User: A phenylalanine sits beside a tyrosine on a helix of my target, threonylcarbamoyl-AMP synthase from Dichelobacter nodosus. What does a 71-residue minibinder need at that site?

Target: MNEKACWQLPQDKESVYRHIFAGGVFAYPTEAVYGLGGNPADERAVCEILRLKGRTAAKGLIMVAGNWAQCCGWVSGVSKRDQAEMMDWAGDYPTTFIVYAGEKLCAHVATADGKTAIRISQHPLIQELCALIGQPLLSTSANLSGQEPARSVAAVRQYFPDLPMVLGALGAAERPSRIIDWHSRQVIRA

Starting binder: GITEDELIDLFIQYAFEVMRSYFAFKRKVRRAAGYDNEEVNAILDAKQDKLIDTLLEQKQELVREYREANA

Structure prediction before any mutation:
């Protein structure tokens, strides 16, 4: 078996979910750049992402989901009314919400003050991945800490020559997601 | 009736639910034993791997039984 596989969905569905089960990390396209993903409940996946990026802390490590239903227990303090207001505020642009962490989340992903970051993504591949596993997926840019995010398969391979990846197109966004702390309404990144 | 692909998709959802329950248990044990306890962490990781193997075996058996029933 080639552990540095390039997978396509739905054809390689079994390989993808088995890798995520095992705490595996993989690269995949997002709205703007390639990201690193894994199971946000699995500390082995979190620790591997930190090692790959050359970091000791989970700064910039977020969750992505296909819809709010998948987020139950992964975030807290987000009512259905909050969800509607959040999506209305976000409009069509990729937006990351800082919210309180839920009980399903690995402690390393939450901040010291018990917060985490979540984006509801309309990217077709993220939708498919999150539907496959019924939960959010870890996301952070596919690069060594302090370097430019990968925007191509070749760039991912240059940073992480042995890392499995799920193939697909980047989305249309040229800039990083907006970031807002939902409880304080502080815009962190416009 | 249910198709084989639908059955597999439902099993994957179930398997991830089982794994989420195991992770909740793992977090509780690590909190009690100390997060840096290498011996406990190794035991919990071995149990995680065994659970994964068991779930994959159950999937294989389920698919085989489905195919036999629909042959």
């Amino acid at each position: 078996m080639n552990e540095k596989a390039c997978w396509q969905l739905p054809q390689d569905k079994e390989s993808v979910y088995r890798h995520i089960f095992a705490g595996g990390v993989f690269a995949y396209p997002t709205e703007a750049v390639y990201g690193l993903g894994g199971n946000p409940a699995d500390e082995r996946a979190v620790c591997e992402i930190l090692r790959l990026k050359g970091r000791t802390a989970a700064k910039g490590l977020i969750m992505v989901a296909g819809n709010w239903a998948q987020c139950c227990g992964w975030v807290s303090g987000v009512s259905k009314r909050d969800q509607a207001e959040m999506m209305d505020w976000a409009g069509d642009y990729p937006t990351t919400f800082i919210v309180y962490a839920g009980e399903k989340l690995c402690a390393h992903v939450a901040t010291a003050d018990g917060k985490t970051a979540i984006r509801i993504s309309q990217h077709p591949l993220i939708q498919e991945l999150c539907a496959l596993i019924g939960q959010p997926l870890l996301s952070t840019s596919a690069n060594l800490s302090g370097q430019e995010p990968a925007r191509s398969v070749a760039a991912v391979r240059q940073y992480f020559p042995d890392l499995p990846m799920v193939l697909g197109a980047l989305g249309a966004a040229e800039r990083p997601s907006r970031i807002i702390d939902w409880h304080s309404r502080q815009v962190i990144r416009a | 009736g249910i198709t084989e692909d639908e059955l597999i998709d439902l099993f994957i959802q179930y398997a991830f639910e089982v794994m989420r329950s195991y992770f909740a248990f793992k977090r509780k044990v690590r909190r009690a034993a100390g997060y840096d306890n290498e011996e406990v962490n190794a035991i919990l990781d071995a149990k995680q791997d065994k659970l994964i193997d068991t779930l994959l075996e159950q999937k294989q058996e389920l698919v085989r039984e489905y195919r036999e029933a629909n042959a």

Advisor: That residue is the target's Phe21, which forms a largely hydrophobic patch with Tyr17, Leu132 and Ile133, bordered by charged side chains. The binder lays two helices across it. All structures and outcomes here come from a computational model, so they are plausible but experimentally untested.

User: What happens in round one, with phenylalanine 16 to asparagine in the binder's first helix and isoleucine 52 to valine in its second?

Advisor: The pair comes out far ahead in the prediction and becomes the baseline. Binder Phe16 rests against the target's Tyr17, Ile20, Phe21 and Ile133. The smaller Asn16 still touches Tyr17 and Ile133, and adds hydrogen bonds to Tyr17 and the Leu132 backbone. The binder shifts, and its Val52 meets target Tyr17 and Arg18 as well as Phe21. Satisfying polar groups within the patch may help, though this round cannot separate the two changes.

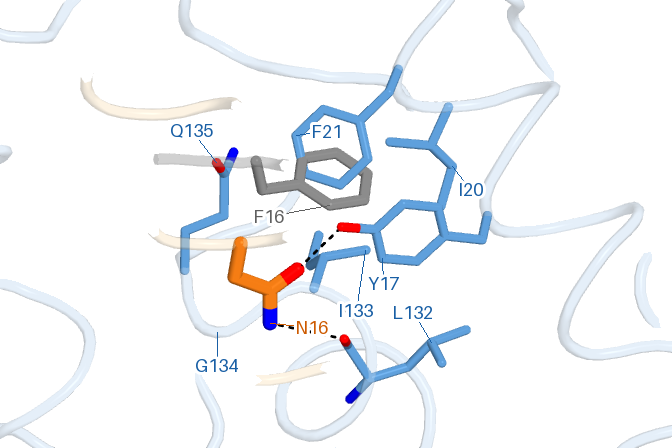
Phenylalanine 16 to asparagine, with the old side chain gray, the new one orange, and target residues including Tyr17, Phe21 and Leu132 blue. In every panel, a dashed line is a polar contact in that particular model; the description keeps to bonds found in a majority of the models.

User: And lysine 59 to arginine, in the second helix?

Advisor: It performs about the same in silico, so the baseline stays. Either positive side chain forms a salt bridge with target Glu14.

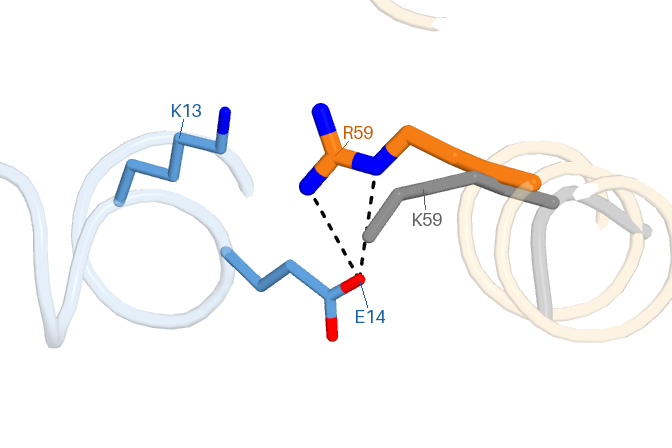
Lysine 59 to arginine, beside target Lys13 and Glu14.

User: What about phenylalanine 23 to arginine with glutamine 48 to glutamate, one on each helix?

Advisor: This is a far poorer predicted binder, with no reliable placement on the target. In the baseline, binder Phe23 lies against target Ala41 and Asp42, while binder Gln48 hydrogen-bonds to target Asp42 and the Phe21 backbone. Glutamate lacks the amide's hydrogen-bond donor and could repel Asp42, but losing the aromatic ring may also matter.

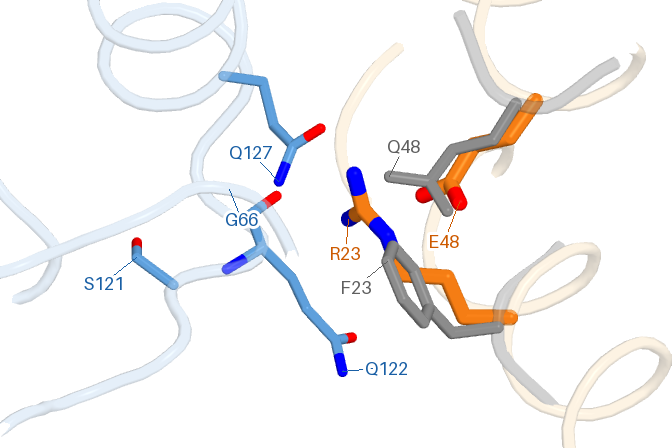
Phenylalanine 23 to arginine and glutamine 48 to glutamate, with the binders superimposed near target Ser121, Gln122 and Gln127.

User: How do aspartate 45 to tyrosine and lysine 59 to histidine fare, both in the second helix?

Advisor: They underperform by a wide margin in silico. Binder Tyr45 touches target Asp42 and Arg44 and bonds to the Glu43 backbone, but gives up aspartate's salt bridge to Arg44. Binder His59 trades the salt bridge with target Glu14 for a hydrogen bond. The lost charge pairs, or tyrosine's bulk, may be responsible.

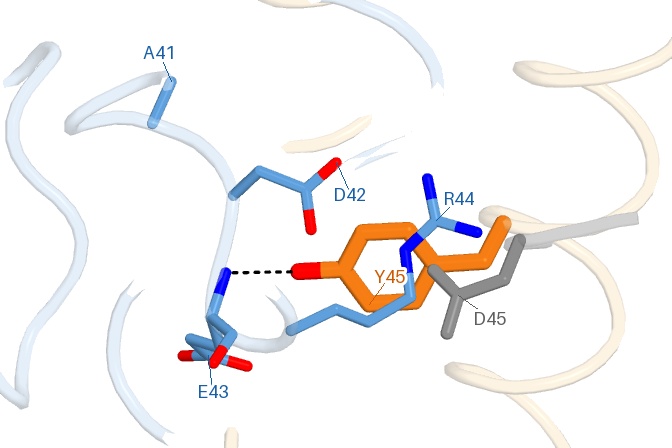
Aspartate 45 to tyrosine, with target Asp42, Glu43 and Arg44.

User: What does lysine 59 to glycine do alone?

Advisor: The prediction is essentially level, and lysine stays. Glycine loses the bridge to target Glu14, while contacts with target Lys13 appear elsewhere. That bridge seems dispensable, which casts suspicion on binder Tyr45 in the previous round.

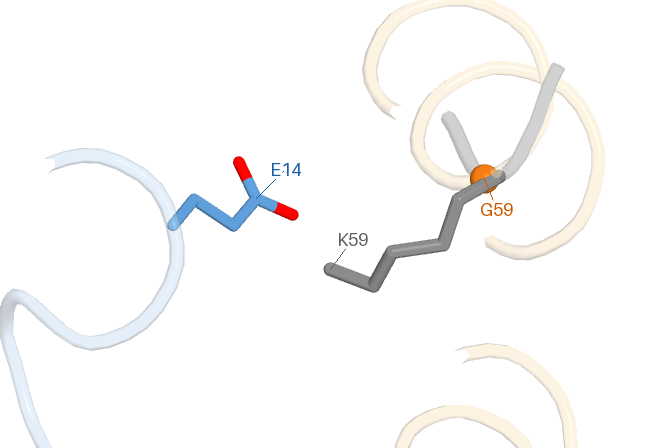
Lysine 59 to glycine, beside target Glu14.

User: Suppose methionine 19 to leucine, in the first helix, accompanies valine 52 to tryptophan?

Advisor: That is computed to be strongly unfavorable, and the binder finds no dependable position. Its Met19 and Val52 both touch target Phe21 in the baseline. Tryptophan may be too large there, or branched leucine may fit less well than flexible methionine.

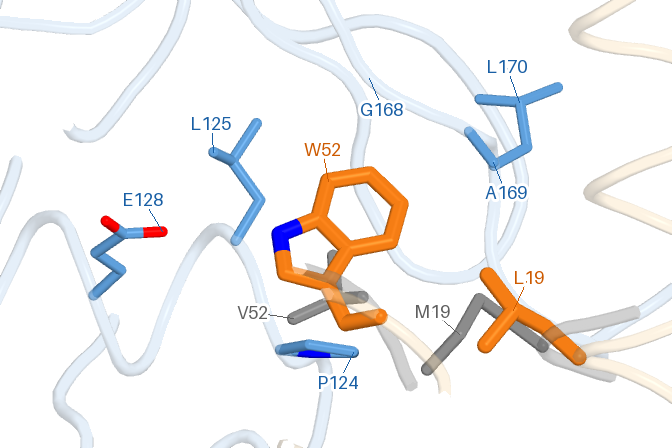
Valine 52 to tryptophan and methionine 19 to leucine, with the binders superimposed near target Pro124, Leu125 and Leu170.

User: What about tyrosine 35 to glutamate, in the binder's loop, with valine 52 to isoleucine?

Advisor: They roughly tie with the baseline in silico, and neither is kept. Binder Glu35 loses tyrosine's hydrogen bond to target Glu43 and only grazes Ala107. Binder Ile52 touches the same target residues as valine: Tyr17, Arg18 and Phe21. This suggests that binder Asn16 accounts for most of the first round's gain.

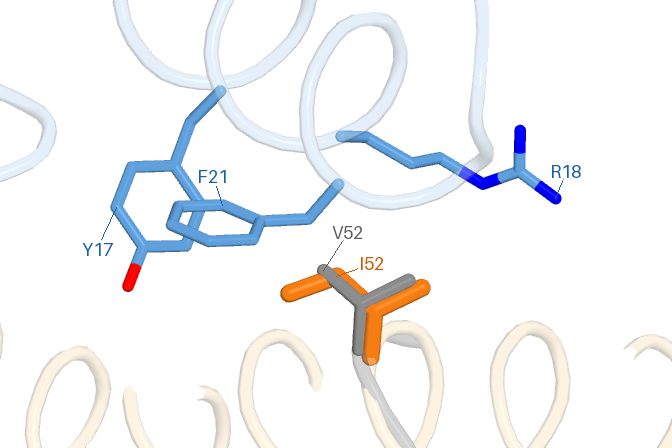
Valine 52 to isoleucine, with target Tyr17, Arg18 and Phe21.

User: And isoleucine 8 to glutamine with asparagine 16 to leucine, both in the first helix?

Advisor: The design falls far behind in the prediction, and its placement is uncertain. In the baseline, binder Ile8 only brushes target Lys13, so position 16 is the likelier cause. Leucine is close to asparagine in size, but its side chain cannot hydrogen-bond to target Tyr17 or the Leu132 backbone.

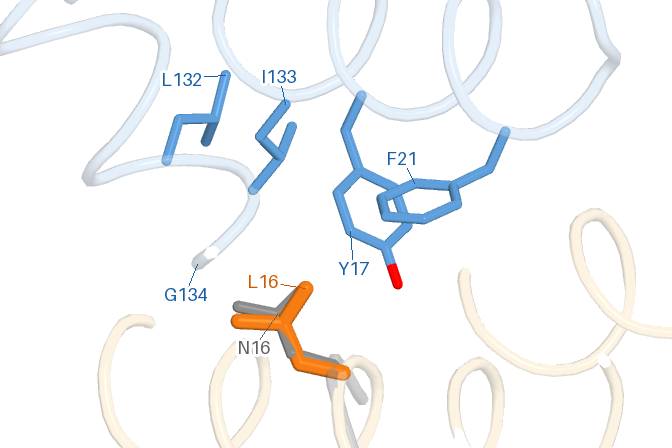
Asparagine 16 to leucine, among target Tyr17, Leu132 and Ile133.

User: How about asparagine 16 to phenylalanine with arginine 20 to leucine, one helical turn along?

Advisor: The result is a much poorer predicted binder. Its Phe16 contacts target Ile20, Phe21 and Ile133 without asparagine's hydrogen bonds. Its Leu20 rests on target Trp74 and Lys104, losing arginine's bond to the Gly134 backbone. The binder shifts, and its Asp45 loses the bridge to target Arg44. Hydrophobic contact apparently fails to replace these polar links.

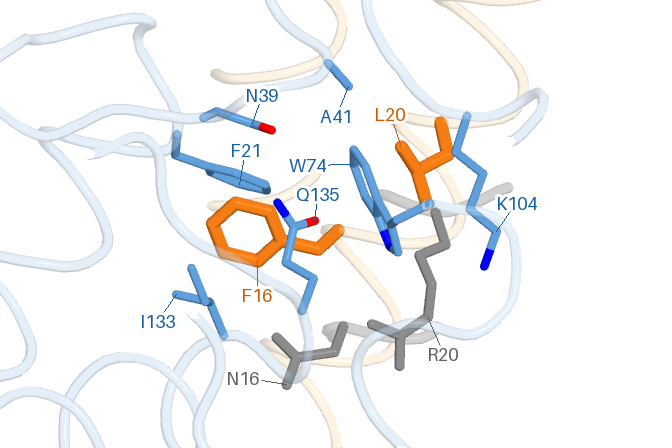
Asparagine 16 to phenylalanine and arginine 20 to leucine, with target Phe21, Trp74, Lys104 and Ile133.

User: And asparagine 16 to phenylalanine with phenylalanine 23 to arginine?

Advisor: This heavily underperforms in silico, leaving no trustworthy arrangement to inspect. It removes both the hydrogen-bonding amide of binder Asn16 and the ring covering target Ala41 and Asp42. Either loss could contribute.

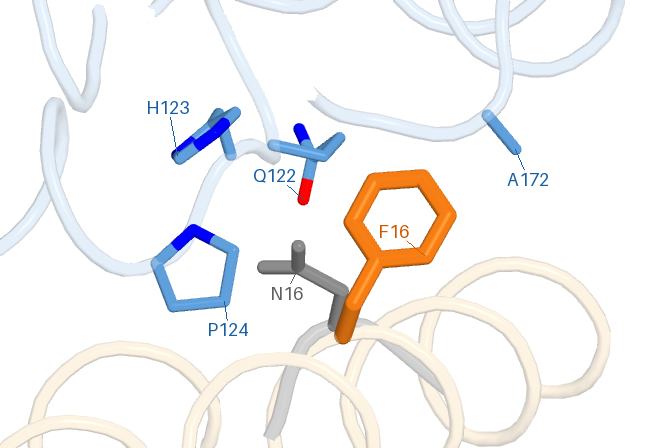
Asparagine 16 to phenylalanine, with the binders superimposed near target Gln122, His123 and Pro124.

User: What if asparagine 16 to phenylalanine comes with aspartate 53 to arginine, in the second helix?

Advisor: The combination is computed to be highly unfavorable. Binder Asp53 pairs with target Arg18 in the baseline, where arginine would face its own charge. The binder now docks differently, with its Phe16 near target His123 and Pro124, and its Arg53 bridging to target Glu128 but close to Lys13. Both changes may undermine the original fit.

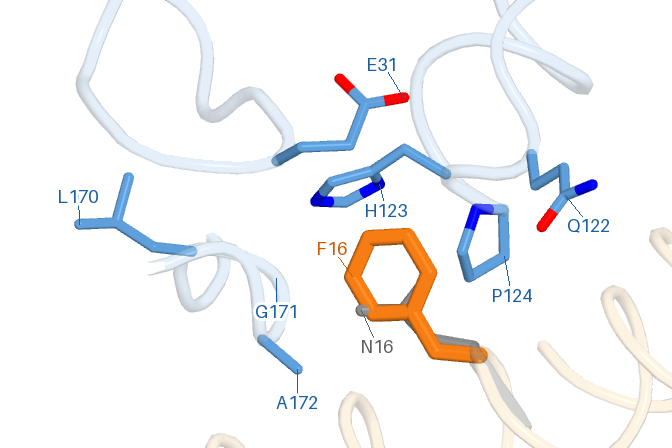
Asparagine 16 to phenylalanine, with the binders superimposed near target Glu31, His123 and Pro124.

User: What does tyrosine 35 to asparagine do in the loop?

Advisor: It slightly outperforms the baseline in silico and is carried forward. Binder Tyr35 touches and hydrogen-bonds to target Glu43, whereas Asn35 has no lasting contact with the target. The contacts do not explain the gain.

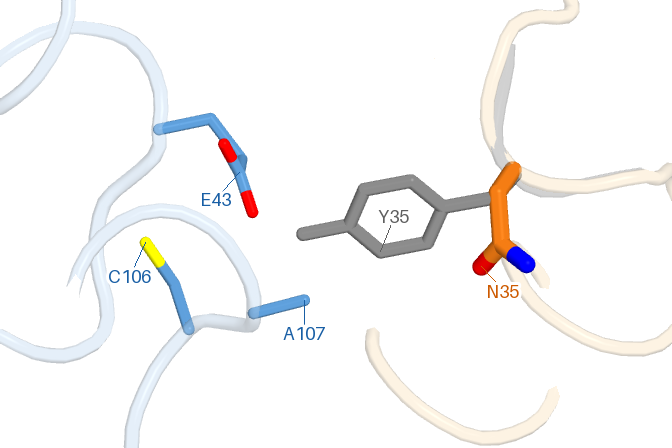
Tyrosine 35 to asparagine, with target Glu43, Cys106 and Ala107.

User: And aspartate 53 to glutamine?

Advisor: It comes out slightly behind in the prediction, so aspartate stays. The salt bridge with target Arg18 becomes a hydrogen bond, suggesting that a negative charge here is modestly useful.

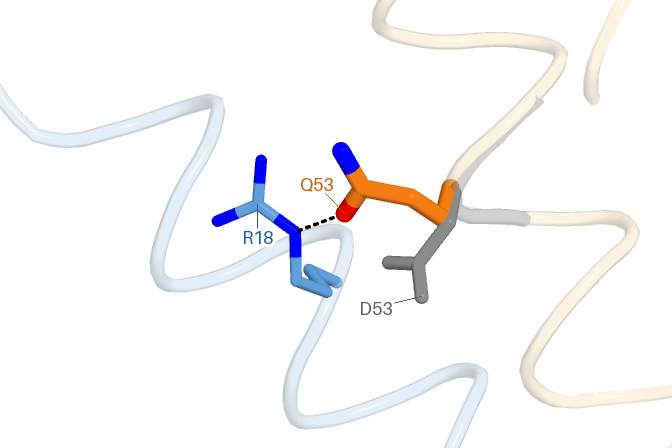
Aspartate 53 to glutamine, beside target Arg18.

User: How do isoleucine 12 to tyrosine and arginine 20 to aspartate fare, in the first helix?

Advisor: They give a slightly better predicted binder, which becomes the baseline. Where binder Ile12 touches only target Leu132, the larger Tyr12 also reaches the target's Lys13 and Tyr17. Binder Asp20 replaces a positive charge near target Lys104 with a salt bridge. Broader packing and matched charges could each help.

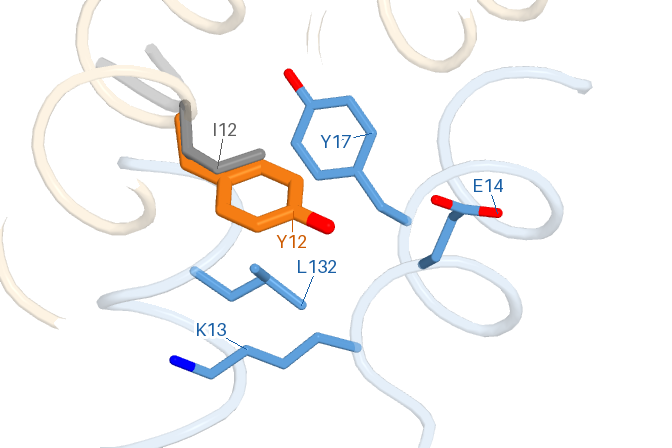
Isoleucine 12 to tyrosine, with target Lys13, Tyr17 and Leu132.

User: What about arginine 27 to serine in the first helix and leucine 56 to alanine in the second?

Advisor: Together they are computed to be about neutral, and the baseline holds. Binder Ser27 loses arginine's contact with target Lys104, while binder Ala56 still touches target Glu14 and Arg18. Neither long side chain seems essential, though new contacts between binder Ala15 and target Tyr17 may compensate.

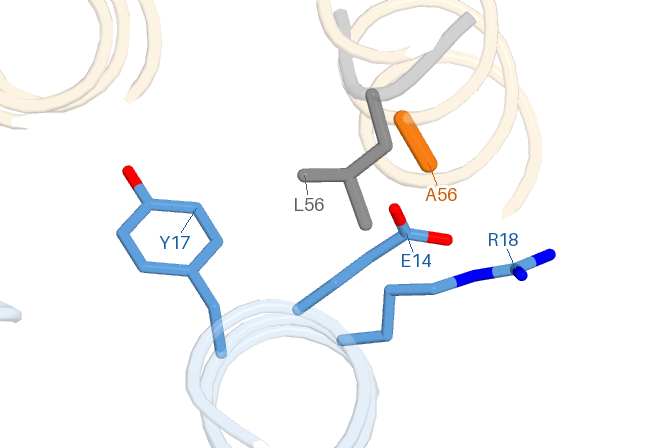
Leucine 56 to alanine, with target Glu14, Tyr17 and Arg18.

User: And asparagine 16 to methionine with lysine 26 to glycine, in the first helix?

Advisor: That pair lands far behind in the prediction, without a convincing docked position. In the baseline, binder Lys26 hardly reaches target Asp42, whereas binder Asn16 bonds to target Tyr17 and the backbones of Leu132 and Ile133. Methionine cannot reproduce that network, and glycine may also loosen the helix.

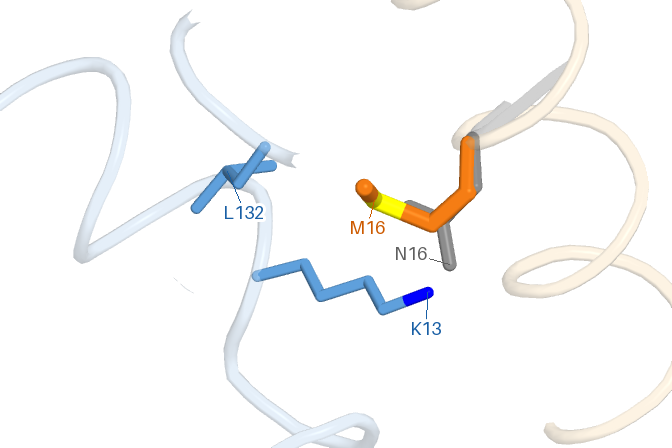
Asparagine 16 to methionine, with the binders superimposed near target Lys13 and Leu132.

User: What comes of arginine 27 to tyrosine?

Advisor: It makes little difference in silico, so arginine stays. Binder Tyr27 leaves target Lys104, bonds to the backbones of Ala41 and Glu43, and lies against Cys106 and His108. Losses elsewhere, including the bridge from binder Asp9 to target Lys13, may offset those additions.

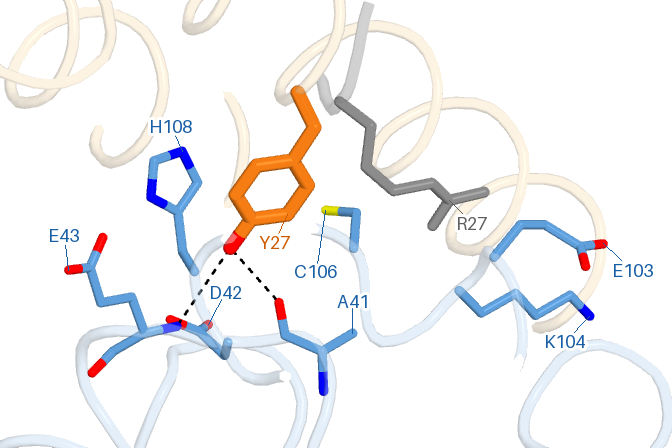
Arginine 27 to tyrosine, with target Ala41, Glu43, Lys104 and His108.

User: Which design leads overall?

Advisor: The leader carries isoleucine 12 to tyrosine, phenylalanine 16 to asparagine, arginine 20 to aspartate, tyrosine 35 to asparagine and isoleucine 52 to valine. It is a far better predicted binder than the start, with a confidently modelled interface.

Its sequence: GITEDELIDLFYQYANEVMDSYFAFKRKVRRAAGNDNEEVNAILDAKQDKLVDTLLEQKQELVREYREANA

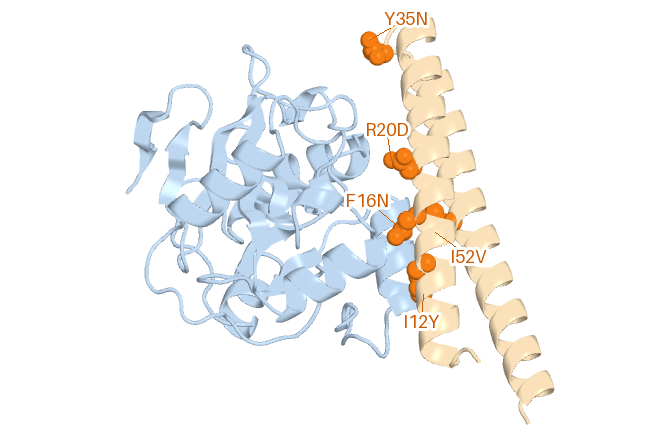
The whole final complex, with the target pale blue, the binder pale orange, and side chains that differ from the start as orange spheres.

User: So what does this target want from a binder?

Advisor: The predictions most consistently favor asparagine at binder position 16, hydrogen-bonding to target Tyr17 and the backbone around Leu132. Every hydrophobic replacement comes out far behind, although each has a companion change. Around it, they favor binder Met19 and a modest branched residue at 52 against target Phe21, binder Phe23 over target Ala41 and Asp42, and perhaps binder Tyr12 beside target Tyr17.

At the rim, they favor acidic binder residues at 20, 45 and 53, facing target Lys104, Arg44 and Arg18 respectively, and an amide at binder position 48 next to target Asp42. Only the preference at 53 rests on a single change. Binder positions 27, 35, 56 and 59 appear tolerant. The predictions argue against hydrophobic residues at 16, bulky rings at 45 or 52, arginine at 23, and charges that match those on the facing target surface.